Substitutions in an antibody Fv against a bacterial PPC domain-containing protein

Target, the PPC domain-containing protein: MFYANIKNNKYLIRLERGEEVNTAIKDFCSKNSIKNAVFSGIGSIENPTLAHYKVNNRKYSEKILMGIFELTNLTGNVGICENELLVHSHISISDDQMNSFGGHLVRSTVSATAEIFLTDLGTSFLKSYNKQIGLKLWDLRPEKN

Starting Fv, numbered sequentially along each chain: VH: QVQLKESGPGLVAPSQSLSITCTVSGFSLFNNQVNWVRQPPGKGLEWLGMIFQFGGTLYNSALKSRLSISKDNSKSQVFLKMNSLHTDDTARYYCARGYGVYMDYWGQGTTLTVSS VL: DIQMTQSPASLSASVGETVTITCRASGNVRNFVAWYQQKQGKSPQLLVYYASKLADGVPSRFSGSGSGTQYSLKINSLQPEDFGSYYCQHLNQENFTFGGGTKLEIK

Folding the sequences together gives this model.
Amino acid sequence: MFYANIKNNKYLIRLERGEEVNTAIKDFCSKNSIKNAVFSGIGSIENPTLAHYKVNNRKYSEKILMGIFELTNLTGNVGICENELLVHSHISISDDQMNSFGGHLVRSTVSATAEIFLTDLGTSFLKSYNKQIGLKLWDLRPEKN
Amino acid sequence: QVQLKESGPGLVAPSQSLSITCTVSGFSLFNNQVNWVRQPPGKGLEWLGMIFQFGGTLYNSALKSRLSISKDNSKSQVFLKMNSLHTDDTARYYCARGYGVYMDYWGQGTTLTVSS
Amino acid sequence: DIQMTQSPASLSASVGETVTITCRASGNVRNFVAWYQQKQGKSPQLLVYYASKLADGVPSRFSGSGSGTQYSLKINSLQPEDFGSYYCQHLNQENFTFGGGTKLEIK
């Protein structure tokens, strides 16, 4: 991994071939004491595992897509849940025939490069399990009326 | 340290069901997939199936009608169930942590003998 | 389904020799090939992934190569601890497929 700090709270990150996208972002945030972040990126990945959450039964469908794909969009955020960093990312990808796929990124290995822009929010808000939705979500206060 | 350990019944009669437990430590089942692989005596490796991070499953197409894989994330346990056992199901059974489309850490395996 | 044909089935060699084990896929597997080592009475261990990348802690005398349908594992300067069985592996669509294995024995 290579990176540069553009400003105190903004980073350019370039992932190398063989790095796992979510793990690399988690490790970067851990090493730089970043507790809350947002990020986006583009690149090339291989054999991603994607997921889709079904709220009604609180279950995921999961799939490995075999091949090398253009990473046309990576978007996500980082928070703290149960004293650990939690990376939450979604992707859009395309194959060599320009068919498009997407979903919750469970894991994927960088096949050539991934270029990521990350903003440190400078906060330490927590994520916690939400019983209504069945997901680990930002633990934020409701807007007052 | 990443570790996987299989435990099973050892000996089972034909037509009965197999149940094997894989207990993991040093990594979370919330964040990792687990595979099941078997090896008959003196033979090669045969993949049985896997369970994804969120509980989805994928099975060897030749065996899928007899297999069920499940897990308990909080107990760090993965379960393999196989129905309608034959003597050909005699093998050493392994669980292994997924590493992308590969398997990086393996348990020591547990032997199942299917015999009357 | 992709079939992985591994050769030779057995191989005898002396400490210090160089050996090559091959794995032929029935279709293009785009370098998504792993090699596993299984020492006698032990569980398999990952040696090589993505055709040529060494797993952590694997000695540099091991190397993987290949493309398309043809893949090889090369072991330079055999050591006593290298004897055992070797398996190639590929994931095709929804099946993990292993080669038949190669038993490497001391001469």

All structures and effects here came from computer modelling, and none was confirmed by experiment.

The first design was VH G55→P + VL F32→Y. The G55 backbone had hydrogen-bonded to target E62, while F32 lay against target E46, N47, M66 and G67. With this pair, the modelled complex seemed far more loosely bound and had no reliable pose. Proline lacks a backbone NH and restricts loop shape, which could have disrupted the E62 bond, though the tyrosine may also have contributed.

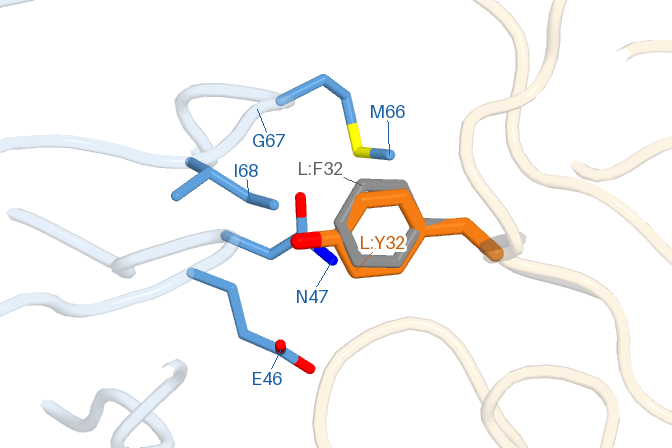
VL F32→Y overlaid on the earlier pose near E46, N47, M66 and G67, with the old side chain gray, the new one orange and target residues blue. These views use one predicted model apiece and draw its polar contacts as dashes; the text counts only contacts that most of the models share.

Next came VH Q53→N, where glutamine had touched target V106 and bonded to target E62 through its backbone. Predicted binding improved, making this the working design. The shorter asparagine kept the same contacts, so they did not explain the gain.

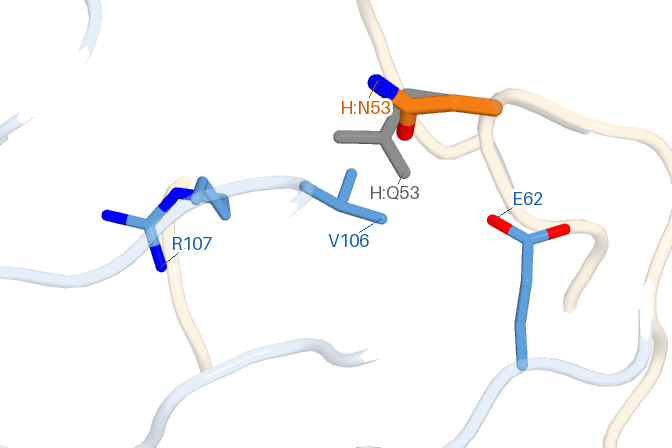
VH Q53→N with target E62, V106 and R107.

VL L91→R replaced a leucine resting on target I64 and M66. The variant was expected to fall far short of the working design. It could not be placed with confidence, perhaps because a charge beside these hydrophobic residues went uncompensated in this sequence.

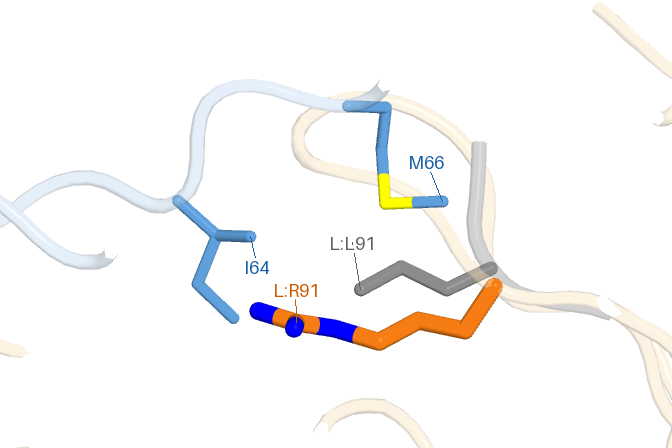
VL L91→R overlaid on the earlier pose beside target I64 and M66.

VL N92→D changed a residue that only grazed target M66. The predicted complex seemed much looser, with no dependable pose. Aspartate is about the size of asparagine, so its charge was a possible cause, but the faint original contact explained little.

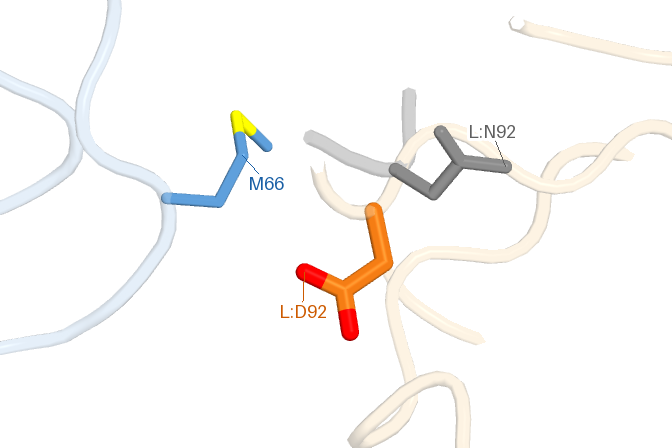
VL N92→D beside target M66.

VH G100→R added a long side chain where glycine had just brushed target R107. Computed binding worsened sharply, and the pose was uncertain. Repulsion from R107, crowding or lost loop flexibility could each have been responsible.

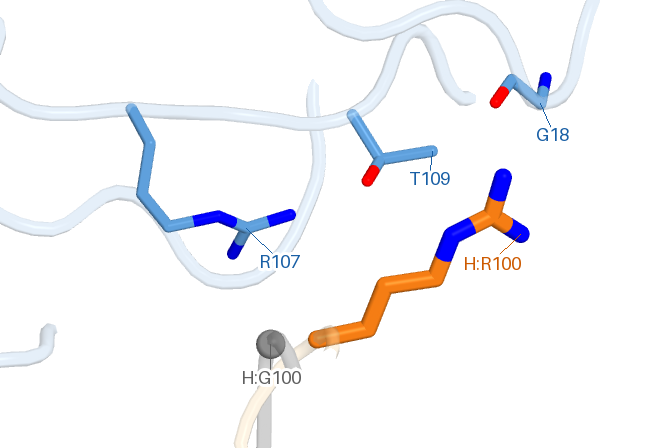
VH G100→R overlaid on the earlier pose near target G18, R107 and T109.

VH F54→M removed a ring that sat against target Y60, E62, H104 and V106, at a position whose backbone also bonded to E62. This variant was expected to bind less well than the working design. Methionine kept Y60, E62 and the backbone bond but lost H104 and V106, while VH V101 picked up target I64. The flexible, unbranched chain probably filled this patch less well.

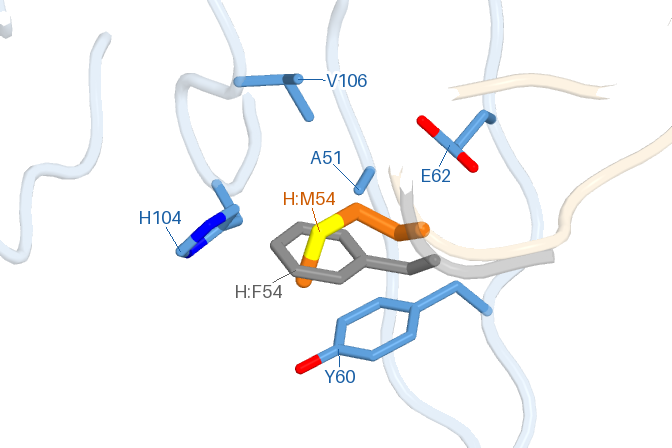
VH F54→M among target A51, Y60, E62, H104 and V106.

The next design was VH N53→Q + F54→L + G56→S. N53 had touched target V106, F54 had covered the patch just described, and both, like G56, had backbone bonds to target E62. The modelled complex seemed tighter, and this became the working design.

Q53, the original residue, kept V106 but lacked the backbone bond, and VH M50 lost target I64. L54 kept its backbone bond and touched Y60, E62 and V106, though not H104, suggesting that branched leucine fitted better than methionine had. S56 retained its backbone bond and added packing and a side-chain hydrogen bond to E62, a natural partner for a hydroxyl. No single substitution could be credited.

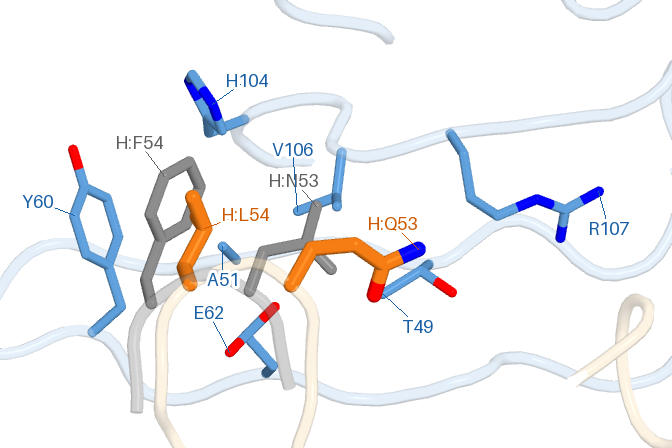
VH F54→L + N53→Q near target Y60, E62, H104 and V106.

In VH G55→K + S56→M + VL Y50→W, G55 and S56 had been hydrogen-bonded to target E62, and Y50 had lightly touched target I68. Predicted binding became much worse, and no convincing pose emerged. Methionine could not replace the serine hydroxyl, and lysine may have strained a turn suited to glycine, but their effects were inseparable from the tryptophan's.

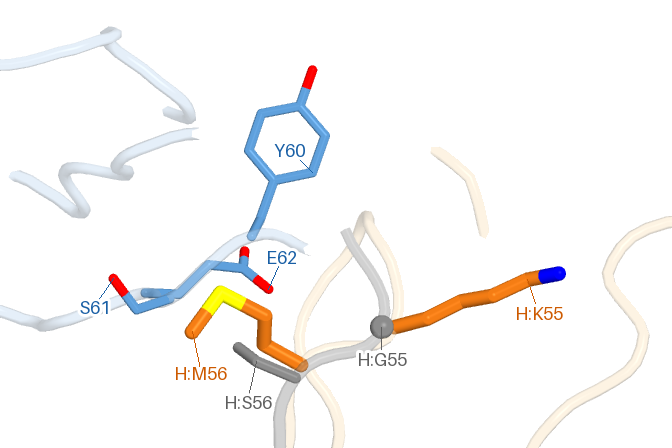
VH S56→M + G55→K overlaid on the earlier pose by target Y60, S61 and E62.

VH F52→W enlarged a ring lying across target T49, E62, K63 and I64. The variant was expected to trail the working design by a wide margin. Its placement was unreliable, which suggested too little room for the bigger indole.

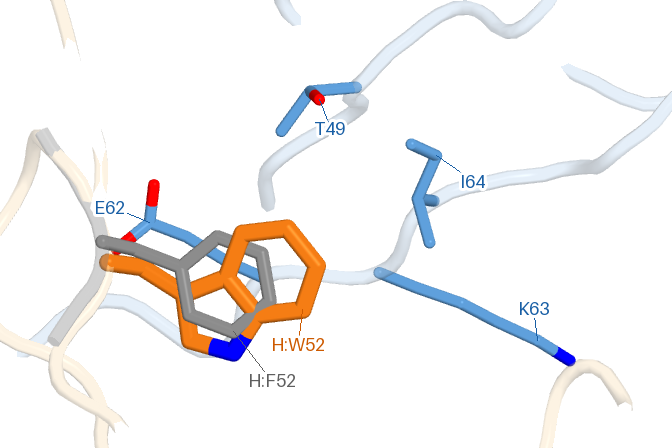
VH F52→W against target T49, E62, K63 and I64.

Then came VH Q33→Y + L54→Y + VL Q93→L. Q33 had skimmed target I64, L54 had contacted target Y60, E62 and V106, and Q93 had been at the edge of target K63 and I64. The computed complex seemed far looser and lacked a trustworthy pose. The tyrosines might have crowded the interface, although none of the substitutions was tested alone.

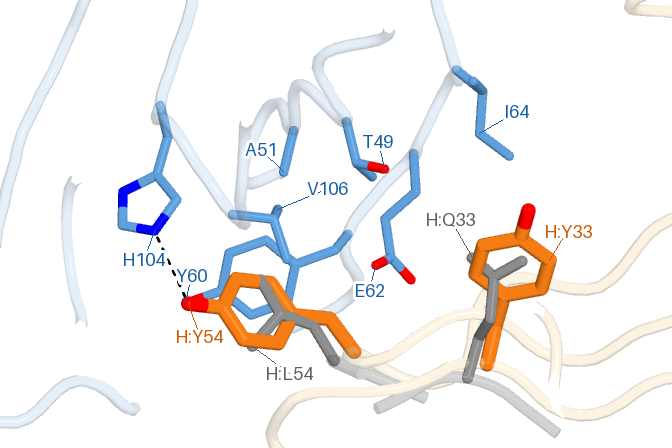
VH L54→Y + Q33→Y near target T49, Y60, E62, I64 and V106.

VH F52→I + L54→Y + VL L91→G altered the F52 ring on target T49 and E62 through I64, the leucine on target Y60, E62 and V106, and the leucine on target M66. Modelled binding fell steeply, again without a credible pose. Losing both the flat ring and the VL side chain plausibly removed useful packing, and Y54 remained a suspect too.

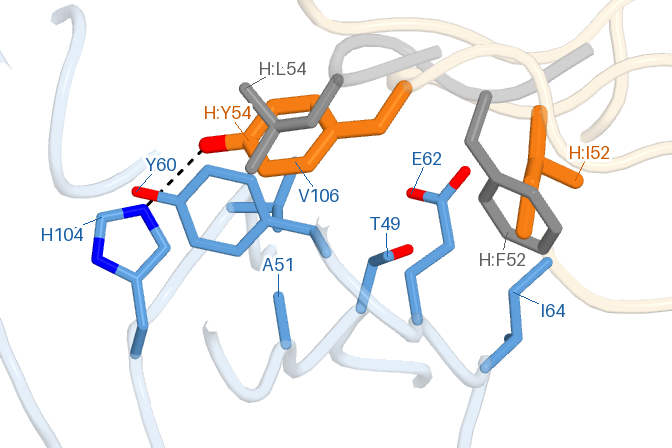
VH L54→Y + F52→I near target T49, Y60, E62, I64 and V106.

In VH Q53→L + S56→N, the glutamine had contacted target V106, and the serine had packed against and bonded to target E62. The variant was expected to fall well below the working design, and its pose was unresolved. Position 53 may have needed a polar side chain, or asparagine may not have reproduced the hydroxyl's geometry.

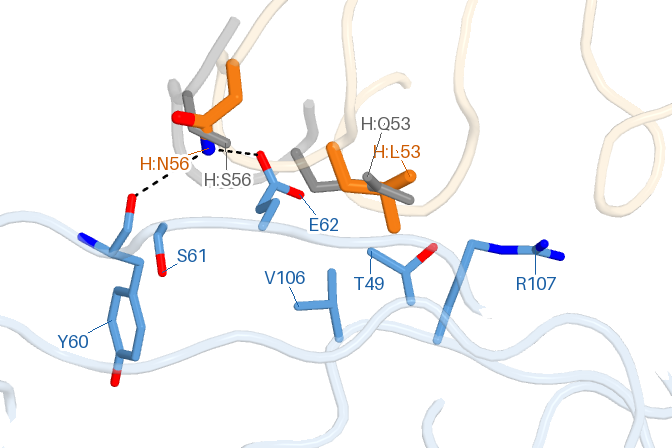
VH S56→N + Q53→L near target Y60, S61, E62 and V106.

VL L91→R + Q93→E replaced the leucine on target M66 and the glutamine that had barely reached target K63 and I64. The predicted complex seemed more tightly bound, and it became the working design. R91 lay against I64 and M66, while E93 packed on M66 and hydrogen-bonded to its backbone. VH Q33 gained a bond to target T49, and VH S56 one to the target E62 backbone. VH F52 lost I64, and VL F32 lost target N47 and G67.

R91 had fared badly without E93, so the glutamate may have balanced its charge while the arginine's hydrocarbon stem did the packing. However, VH had also changed since then, and E93 was never tried alone.

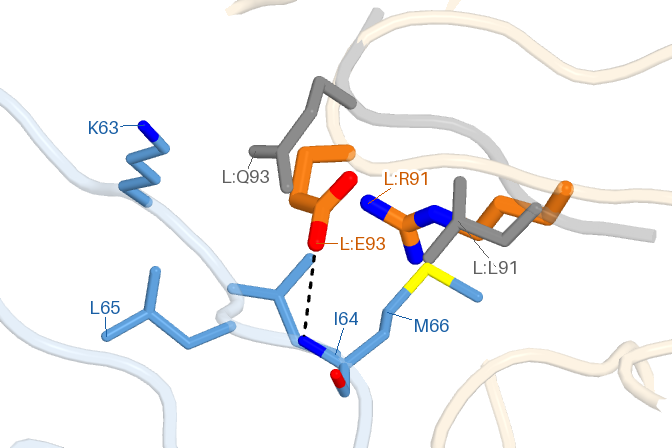
VL Q93→E + L91→R beside target K63, I64, L65 and M66.

VH S56→T added a methyl group to the serine that bonded to both the side chain and backbone of target E62. Computed binding held about steady, so serine stayed. Threonine preserved those contacts and added a bond to the target Y60 backbone, while VH Q33 lost its bond to target T49. The shared hydroxyl probably made the two residues interchangeable.

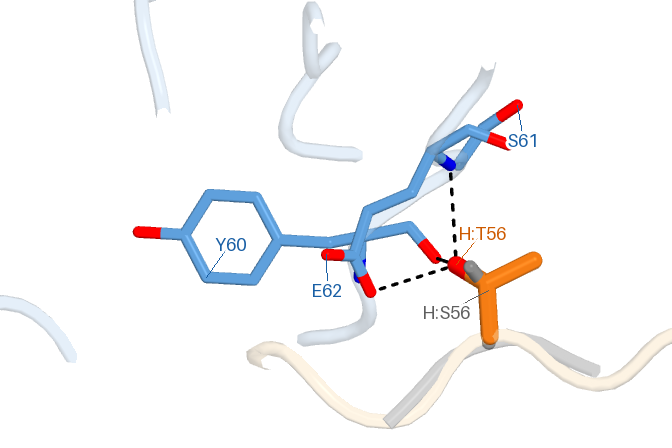
VH S56→T with target Y60, S61 and E62.

The best design overall carried VH F54→L + G56→S and VL L91→R + Q93→E. It had a confidently modelled interface and was predicted to bind far better than the start.

Final Fv: VH: QVQLKESGPGLVAPSQSLSITCTVSGFSLFNNQVNWVRQPPGKGLEWLGMIFQLGSTLYNSALKSRLSISKDNSKSQVFLKMNSLHTDDTARYYCARGYGVYMDYWGQGTTLTVSS VL: DIQMTQSPASLSASVGETVTITCRASGNVRNFVAWYQQKQGKSPQLLVYYASKLADGVPSRFSGSGSGTQYSLKINSLQPEDFGSYYCQHRNEENFTFGGGTKLEIK

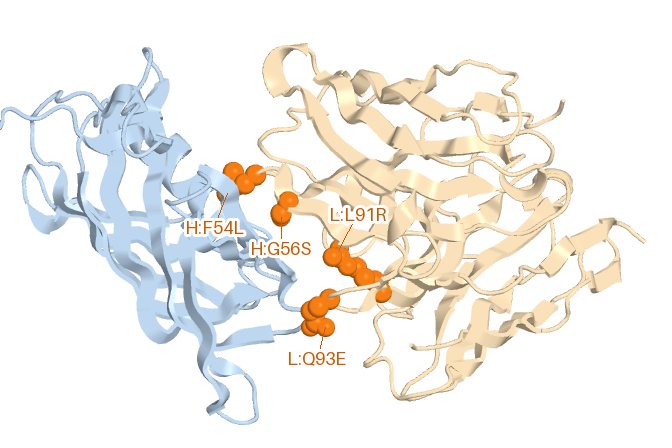
The whole final complex, with the target pale blue, the binder pale orange and side chains differing from the start as orange spheres.

The predictions favored a binder that gripped target E62 through the backbone of VH 53 to 56, with a small hydroxyl residue, serine or threonine, at 56. Around it they favored phenylalanine at VH 52 against target T49, an amide at 53, leucine at 54 against target Y60 and V106, and glycine at 55, although that glycine was only ever replaced alongside other changes. Target M66 was the other anchor, covered by VH V101, VL F32 and the VL R91 and E93 pair, with VL R30 and E93 bonding to its backbone.

The predictions argued against tryptophan at VH 52, methionine at VH 54, arginine at VH 100 and aspartate at VL 92. They supported arginine at VL 91 only in a design that also had E93 and the revised VH loop.